Reshaping a minibinder against a HEAT repeat protein

An exposed isoleucine marks this site on a HEAT repeat-containing protein from Marinilabiliaceae. It sits at the start of a helix, forming a nonpolar patch with neighbouring alanines, edged by lysines and arginines. Nothing here is measured: structures and outcomes alike are computed predictions.

Target sequence: MNGEVEYFYDMNEEELFQKIESCNSKQQALFLAGHIAKNKPLIELIFALMEDPKHKKAWKAAWVLDHIYQDNPNLINTYVNKMINLFMLSDNDSTRRILGKLLSFYDITEKVDGNFVNTCFDLLQHESVAVAVKVHAMQLLFNISQTYPELRAELKLIIEEQTNNNTIAFKARAKRLLRKL

Starting binder, 68 residues: MSRRRRLLAELMRAAVSDFERFDALSKRFDEDLVFLVAARAEELKRAGRDPVKMSDSEIEDILDEILR

Co-folded model of the target and the binder:
């Protein structure tokens, strides 16, 4: 008997946090994501959890959210502004990596400002930033440059400068984007 | 190791040694997995444990950790 199904439908923020934090494998995260996806109030609760200062280290919430997106992107489409804000405020590389990836699937140009653009350039150039975060920042800037072509020249120069001192994974994405710039 | 695991092991080695092979292999896997493998390869190399020189058994243990 699995009482967890009924429990998921009635969970509060702290109960959801405990359930998410108990995930230690992709299979557990996929299972949890599948049940949350069927209950819009639980999707709202994931965002409330991530926005709550008490749960600063809740990168696993973003991990579950990513699985919900992969299964049905339509469930996440109305939360782009929340994802932008969380991306900008996060000090956790895993949360930034996941949200940066998700945001790259949307046209966020009309929802962001110069601070967002500057943050993406800073992330792209900072030595201590994880390669996946840099790659998503690069992609986000590329996407914005489709609407604001004045960014293309600056982005090209910075990618070319950064490629020499970055990893093979960075160079692979850089090659793809430079071909399109 | 399975065929998929052998390709992931090759991806891990290529992440620090062979751009052309990495670029080709990376297109065959989920992007998040590619970044996890690449990041782990770079950590290992910085720690003096170059993935190119590691045995298949050592790499498989690491892949098991990544895939949990």
């Amino acid at each position: 008997m699995n009482g967890e199904v009924e429990y998921f439908y009635d969970m509060n923020e702290e109960e959801l946090f405990q359930k998410i934090e108990s995930c230690n494998s992709k299979q557990q995260a996929l299972f949890l994501a599948g049940h949350i996806a069927k209950n819009k109030p639980l999707i709202e609760l994931i965002f409330a959890l991530m926005e709550d200062p008490k749960h600063k280290k809740a990168w696993k919430a973003a991990w579950v959210l990513d699985h919900i997106y992969q299964d049905n992107p339509n469930l996440i489409n109305t939360y782009v502004n929340k994802m932008i804000n969380l991306f900008m405020l996060s000090d956790n590389d895993s949360t930034r990596r996941i949200l940066g990836k998700l945001l790259s699937f949307y046209d966020i140009t009309e929802k962001v400002d110069g601070n967002f653009v500057n943050t993406c350039f800073d992330l792209l150039q900072h030595e201590s930033v994880a390669v996946a975060v840099k790659v998503h920042a690069m992609q986000l800037l590329f996407n914005i440059s489709q609407t604001y072509p004045e960014l293309r020249a600056e982005l090209k120069l910075i990618i070319e400068e950064q490629t020499n001192n970055n990893t093979i994974a960075f160079k692979a994405r850089a090659k793809r984007l430079l071909r399109k710039l | 190791m399975s065929r998929r695991r052998r390709l992931l092991a090759e991806l891990m080695r290529a992440a620090v040694s062979d751009f052309e092979r990495f670029d080709a292999l990376s297109k065959r896997f989920d992007e998040d997995l590619v970044f996890l493998v690449a990041a782990r390869a770079e950590e290992l190399k910085r720690a003096g444990r170059d993935p190119v020189k590691m045995s298949d058994s050592e790499i498989e243990d690491i892949l098991d950790e990544i895939l949990r």

At the start, the binder's second helix lays F19 and F22 over target I168 and A172, while D23 pairs with target K175. On its third helix, E31 pairs with target R173, D32 with target R97 and K101, and F35 rests on target A132, V135 and A169. Each round mutates the current lead, initially this design, and mutations carry forward only when they improve the prediction.

Round 1. V16I+F35M leaves predicted affinity about the same. On the binder's first helix, isoleucine 16 grazes target I168 just as valine does. Methionine 35 keeps the phenylalanine's contact with target A132 and V135 but loses A169, suggesting that a flexible nonpolar chain can stand in for the ring here. Neither mutation is kept.

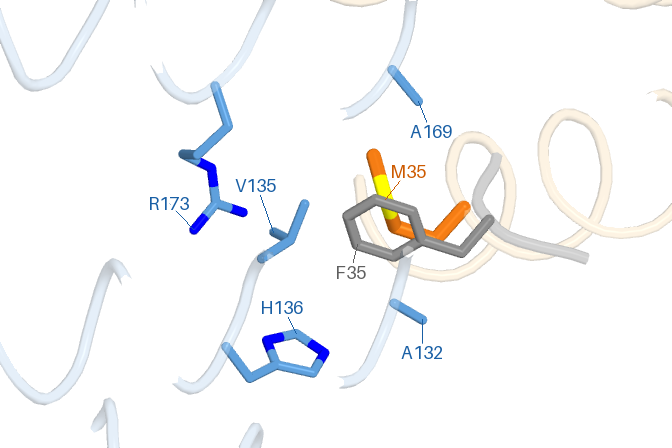
F35M beside target A132, V135, H136, A169 and R173, with the old side chain gray, the new one orange and target residues blue. Each close-up shows one of several predicted models, with close polar atoms joined by dashes; the text counts only contacts that most of the models share.

Round 2. F22H makes a far poorer predicted binder. The phenylalanine lies against target I168, A169 and A172, whereas the histidine finds no lasting contact and the binder sits differently. A smaller, polar ring is probably a poor match for a patch whose side chains offer no hydrogen bonds.

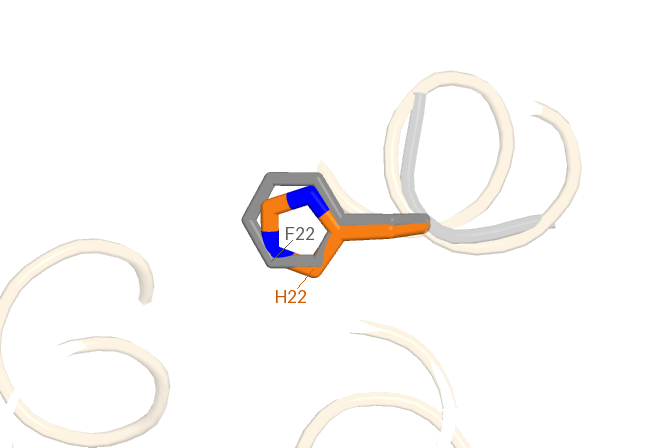
F22H, with the earlier binder superimposed on the new pose.

Round 3. With R68N, predicted affinity decreases. The binder's terminal arginine brushes target N24, S25 and K26, and the shorter, neutral asparagine brushes only K26. Such light contacts do little to explain the loss.

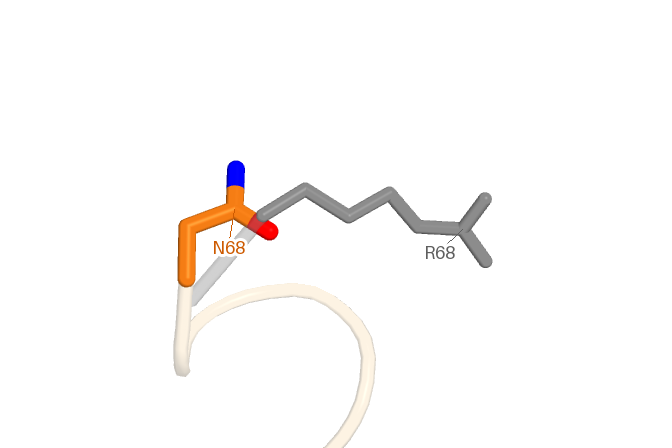
A close view of R68N on the binder.

Round 4. F35R lowers predicted affinity. The side chain leaves target A132, V135 and A169 and, in a different pose, lies against target W63 and I98, forming a salt bridge with D66 but approaching the positive K101. The original nonpolar surface probably accommodates a charge badly, and the new contacts apparently do not compensate.

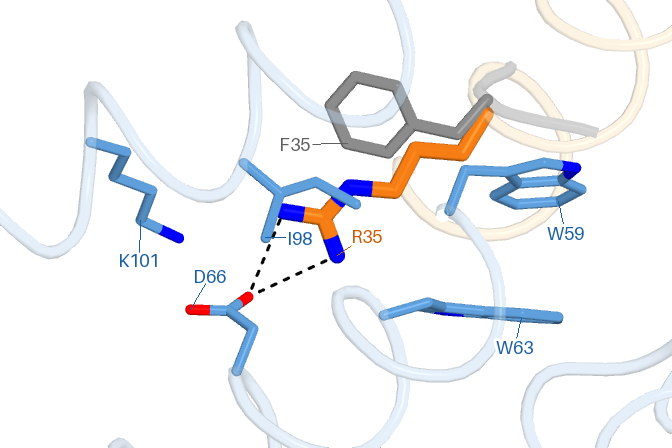
F35R among target W59, W63, D66, I98 and K101, with the earlier binder superimposed on the new pose.

Round 5. S17Y+F22Y+E31V sharply decreases predicted affinity. In the current lead, loop residue S17 skims target I168, F22 covers the nonpolar patch, and E31 pairs with target R173. The variant cannot be placed reliably. Extra bulk at 17, a hydroxyl at 22 or the missing charge at 31 could each contribute.

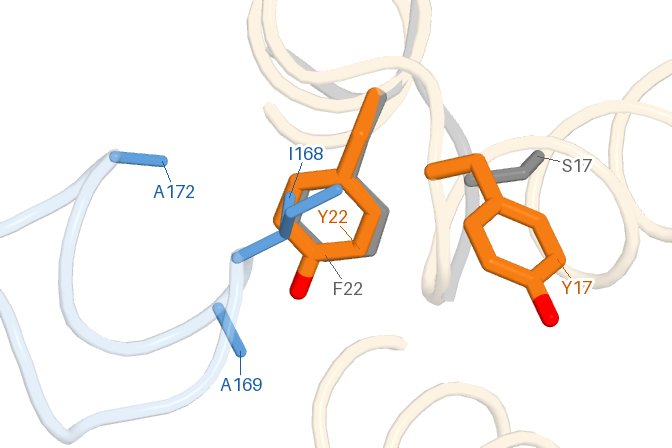
F22Y and S17Y near target I168, A169 and A172.

Round 6. D23A is a poorer predicted binder. The aspartate's salt bridge to target K175 disappears, leaving a methyl group that only just reaches target A172. An acid seems useful at this positively charged edge of the patch.

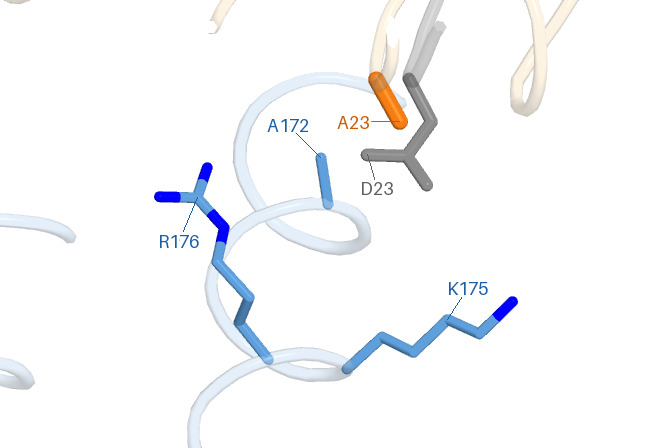
D23A with target A172, K175 and R176.

Round 7. For K27H+D32Y, predicted affinity falls steeply. Beforehand, K27 on the second helix lightly meets target R176, while D32 bridges target R97 and K101 despite lying near the acidic D66. Afterwards there is no dependable pose. A bulky ring may fit poorly among those charges, but its effect cannot be separated from that of K27H.

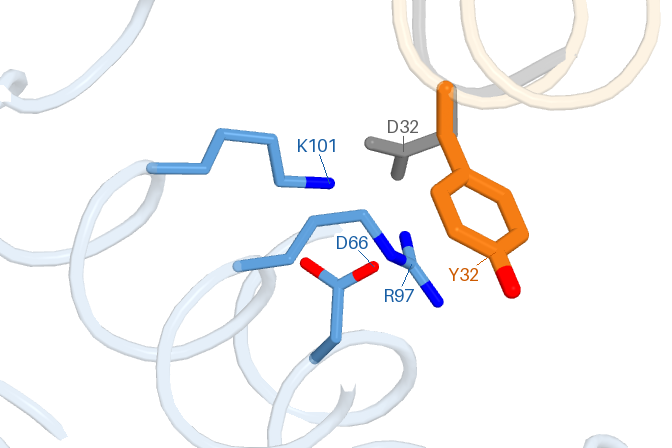
D32Y near target D66, R97 and K101, with the variant superimposed on the earlier pose.

Round 8. E20D leaves predicted affinity essentially unchanged. The second-helix glutamate is only marginally in contact with target K175, so little seems lost when the shorter aspartate falls out of reach. The mutation is not kept.

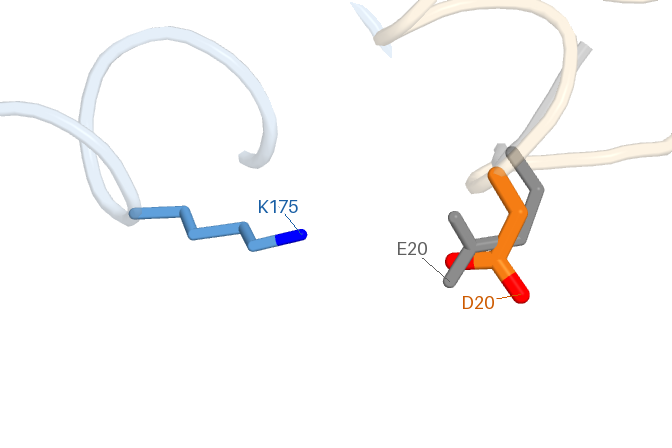
E20D beside target K175.

Round 9. F35Y+E42A is about as good a predicted binder as the current lead. Tyrosine preserves the packing against target A132, V135 and A169 and adds a hydrogen bond to R173. Further along the third helix, alanine 42 gives up most of the contact with target T167, and binder D23 loses its bridge to target K175. Gains and losses may cancel, and neither mutation carries forward.

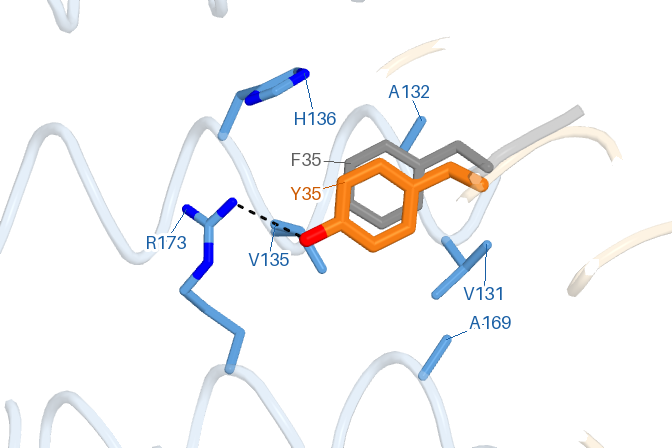
F35Y among target V131, A132, V135, H136, A169 and R173.

Round 10. D18P+F22H brings a large decrease in predicted affinity. Loop residue D18 originally just reaches target I168, next to the patch under F22, and the variant has no trustworthy placement. Proline may strain the loop, but round 2 shows that F22H alone suffices for a large loss.

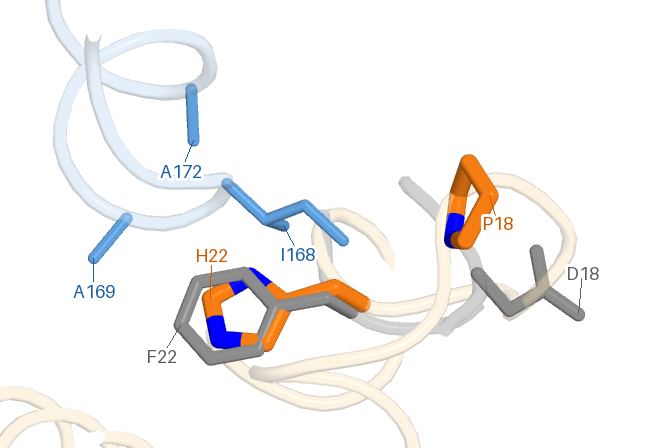
F22H and D18P near target I168, A169 and A172, with the variant superimposed on the earlier pose.

Round 11. With E31F+A38S, predicted affinity increases. Position 31 exchanges its salt bridge to target R173 for packing against H136 and R173, whose flat groups can suit an aromatic ring. Position 38, also on the third helix, grazes target A169 before and after, and binder F35 gains contact with target V131. The contacts point toward F31, though neither mutation is tested alone. Both enter the current lead.

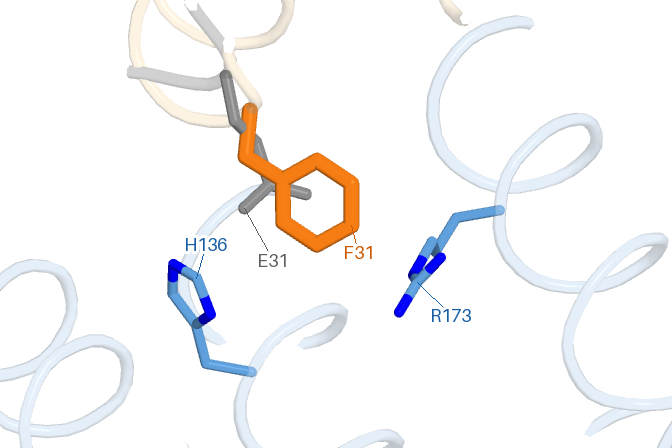
E31F beside target H136 and R173.

Round 12. F35N gives a poorer predicted binder. Asparagine stays against target A132 and V135 and hydrogen bonds to H136, but loses V131 and A169. Elsewhere, binder L36 meets target R97, and binder D32 no longer crowds target D66. The lost nonpolar coverage apparently outweighs these gains in this setting.

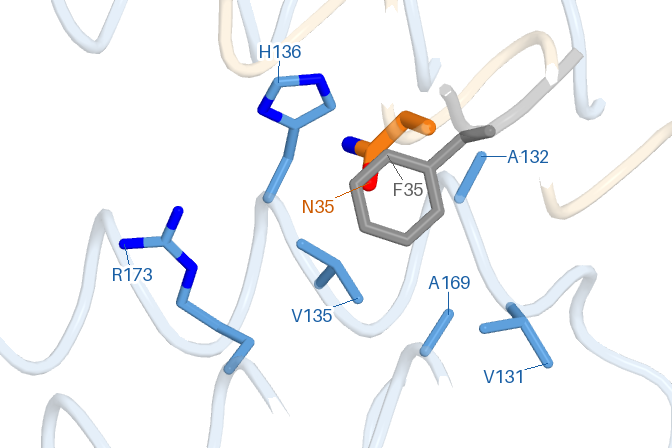
F35N among target V131, A132, V135, H136, A169 and R173.

Round 13. S55E raises predicted affinity. Neither residue at this loop position holds a contact with the target, so there is no direct explanation. Elsewhere, binder E20 and D30 gain salt bridges to target K175 and K101 respectively, and F31 reaches target A132. Binder F35 loses target A132 and V135, and E42 stops packing against target T167. Added negative charge may suit this basic site. S55E joins the current lead.

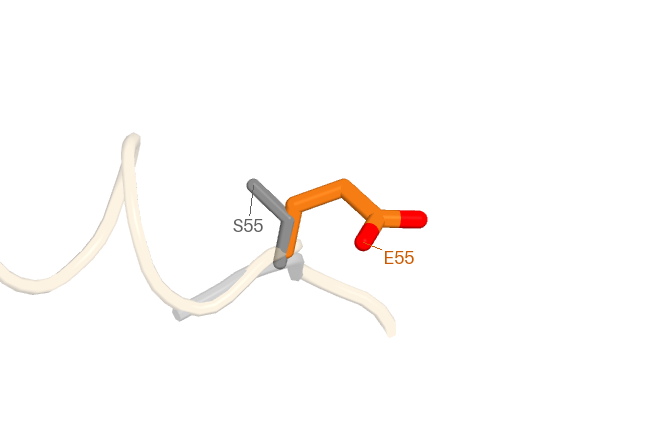
S55E, with the earlier binder superimposed on the new pose.

Round 14. K27E+F35N+I59V makes a much poorer predicted binder. Glutamate 27 forms a salt bridge with target R176 and removes a positive charge near R179. Asparagine 35 trades target V131 for A132, V135 and a hydrogen bond to H136, while position 59, on the fourth helix, stays off the interface. Binder E20 loses its bridge to target K175, and E42 its hydrogen bond to the backbone of target I168. These mixed changes do not readily explain so large a drop.

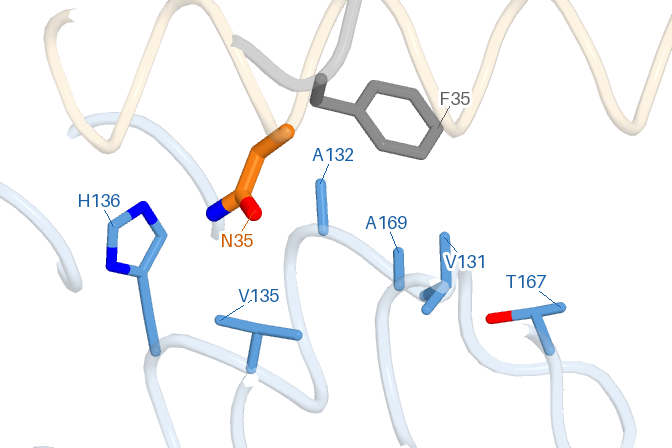
F35N with target V131, A132, V135, H136, T167 and A169.

Round 15. D32A+F35N+L36E makes a better predicted binder. The pose shifts, and alanine 32 rests on target F105, giving up the aspartate's bridges to R97 and K101 along with its repulsion from D66. Glutamate 36, where leucine has no stable contact, now pairs with target R97 and lies against K101. Asparagine 35 leaves target V131 to pack against A132 and V135, hydrogen bonding to H136 and the A132 backbone. Binder F31 gains target Q139 and R173, and D23 a backbone hydrogen bond with target R176, though the binder's E20 and D30 bridges go. Moving the acid one helical turn may let the asparagine fit better, but the credit belongs to the set, which enters the current lead.

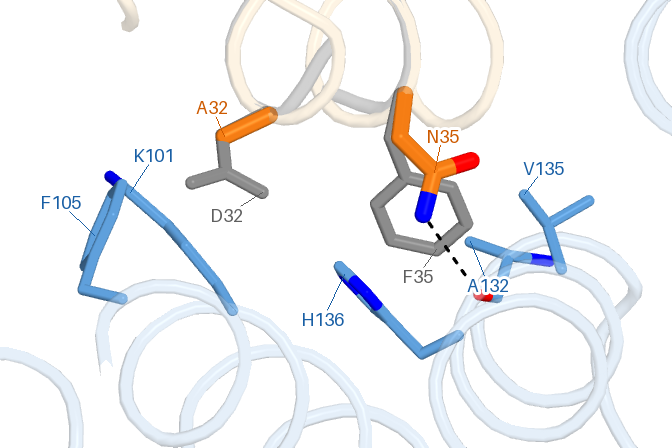
D32A and F35N near target K101, F105, A132, V135 and H136, with the earlier binder superimposed on the new pose.

Round 16. Predicted affinity decreases greatly with N35M+E42H. The mutations remove side chains that hydrogen bond to target A132, H136 and T167, and no reliable pose emerges. Methionine 35 is tolerated in round 1, so either the shifted interface now relies on asparagine, histidine fits badly at 42, or perhaps both.

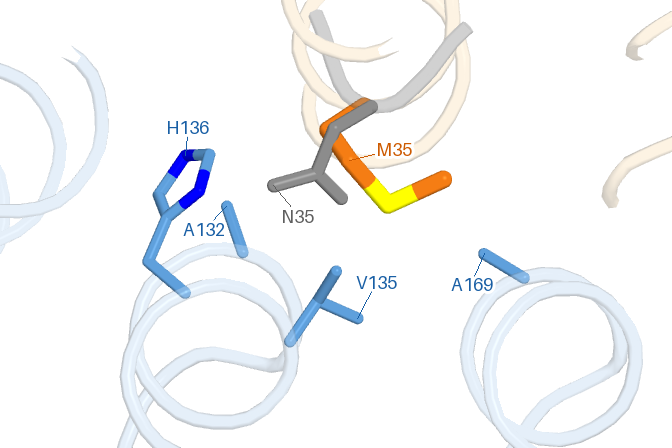
N35M beside target A132, V135, H136 and A169.

Round 17. D23L reduces predicted affinity. Leucine lies against target A172, K175 and R176, but the aspartate's salt bridges to K175 and R176 and its backbone hydrogen bond are gone. Binder K27 also slips off target R176. Together with D23A, this suggests that charge matters more here than nonpolar bulk.

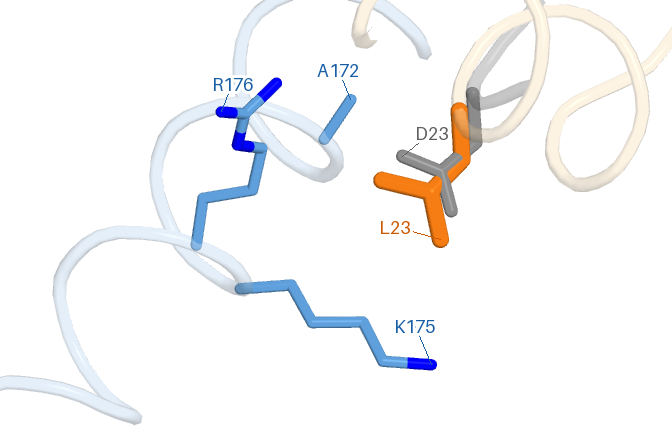
D23L with target A172, K175 and R176.

Round 18. F19D yields a far poorer predicted binder. The phenylalanine covers target I168, K171 and A172, and with aspartate the binder's placement becomes uncertain. Despite the lysines nearby, this position probably needs a broad nonpolar surface, which a short acid cannot supply.

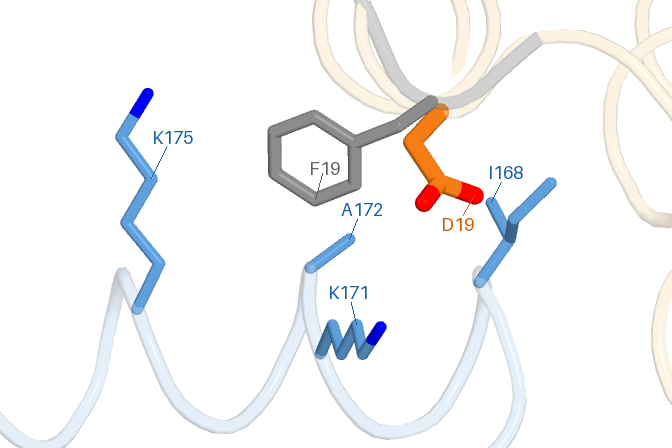
F19D near target I168, K171, A172 and K175, with the variant superimposed on the earlier pose.

The best design overall comes from round 15 and carries E31F+D32A+F35N+L36E+A38S+S55E. It is a far better predicted binder than the start, with a confidently modelled interface.

Final sequence: MSRRRRLLAELMRAAVSDFERFDALSKRFDFALVNEVSARAEELKRAGRDPVKMEDSEIEDILDEILR

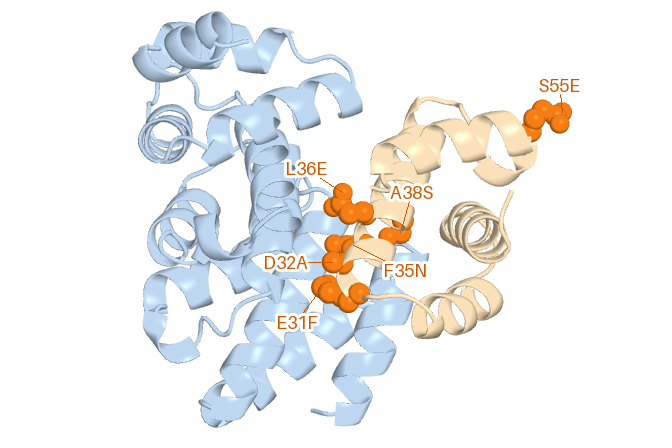
The whole final complex, with the target pale blue, the binder pale orange and side chains that differ from the start as orange spheres.

The predictions favor a binder that covers target I168 and A172 with phenylalanines at 19 and 22, and offers an aspartate at 23 to target K175 and R176. On the third helix they favor an aromatic ring at 31 against target H136 and R173, and an acid within reach of target R97. The preferred arrangement puts that acid at 36, with a small residue at 32 and a hydrogen-bonding asparagine at 35, and is supported only as a combination. In the starting setting, position 35 accepts large uncharged side chains. Glutamate at 42 meets target T167, arginine at 68 pairs with target D71, and glutamate at 55 seems to help indirectly.

The predictions disfavor polar replacements for the rings at 19 and 22, nonpolar replacements for the acid at 23, arginine at 35, and asparagine introduced alone at 35 or 68. A new hydrogen bond or salt bridge does not by itself raise predicted affinity, particularly when it costs nonpolar packing.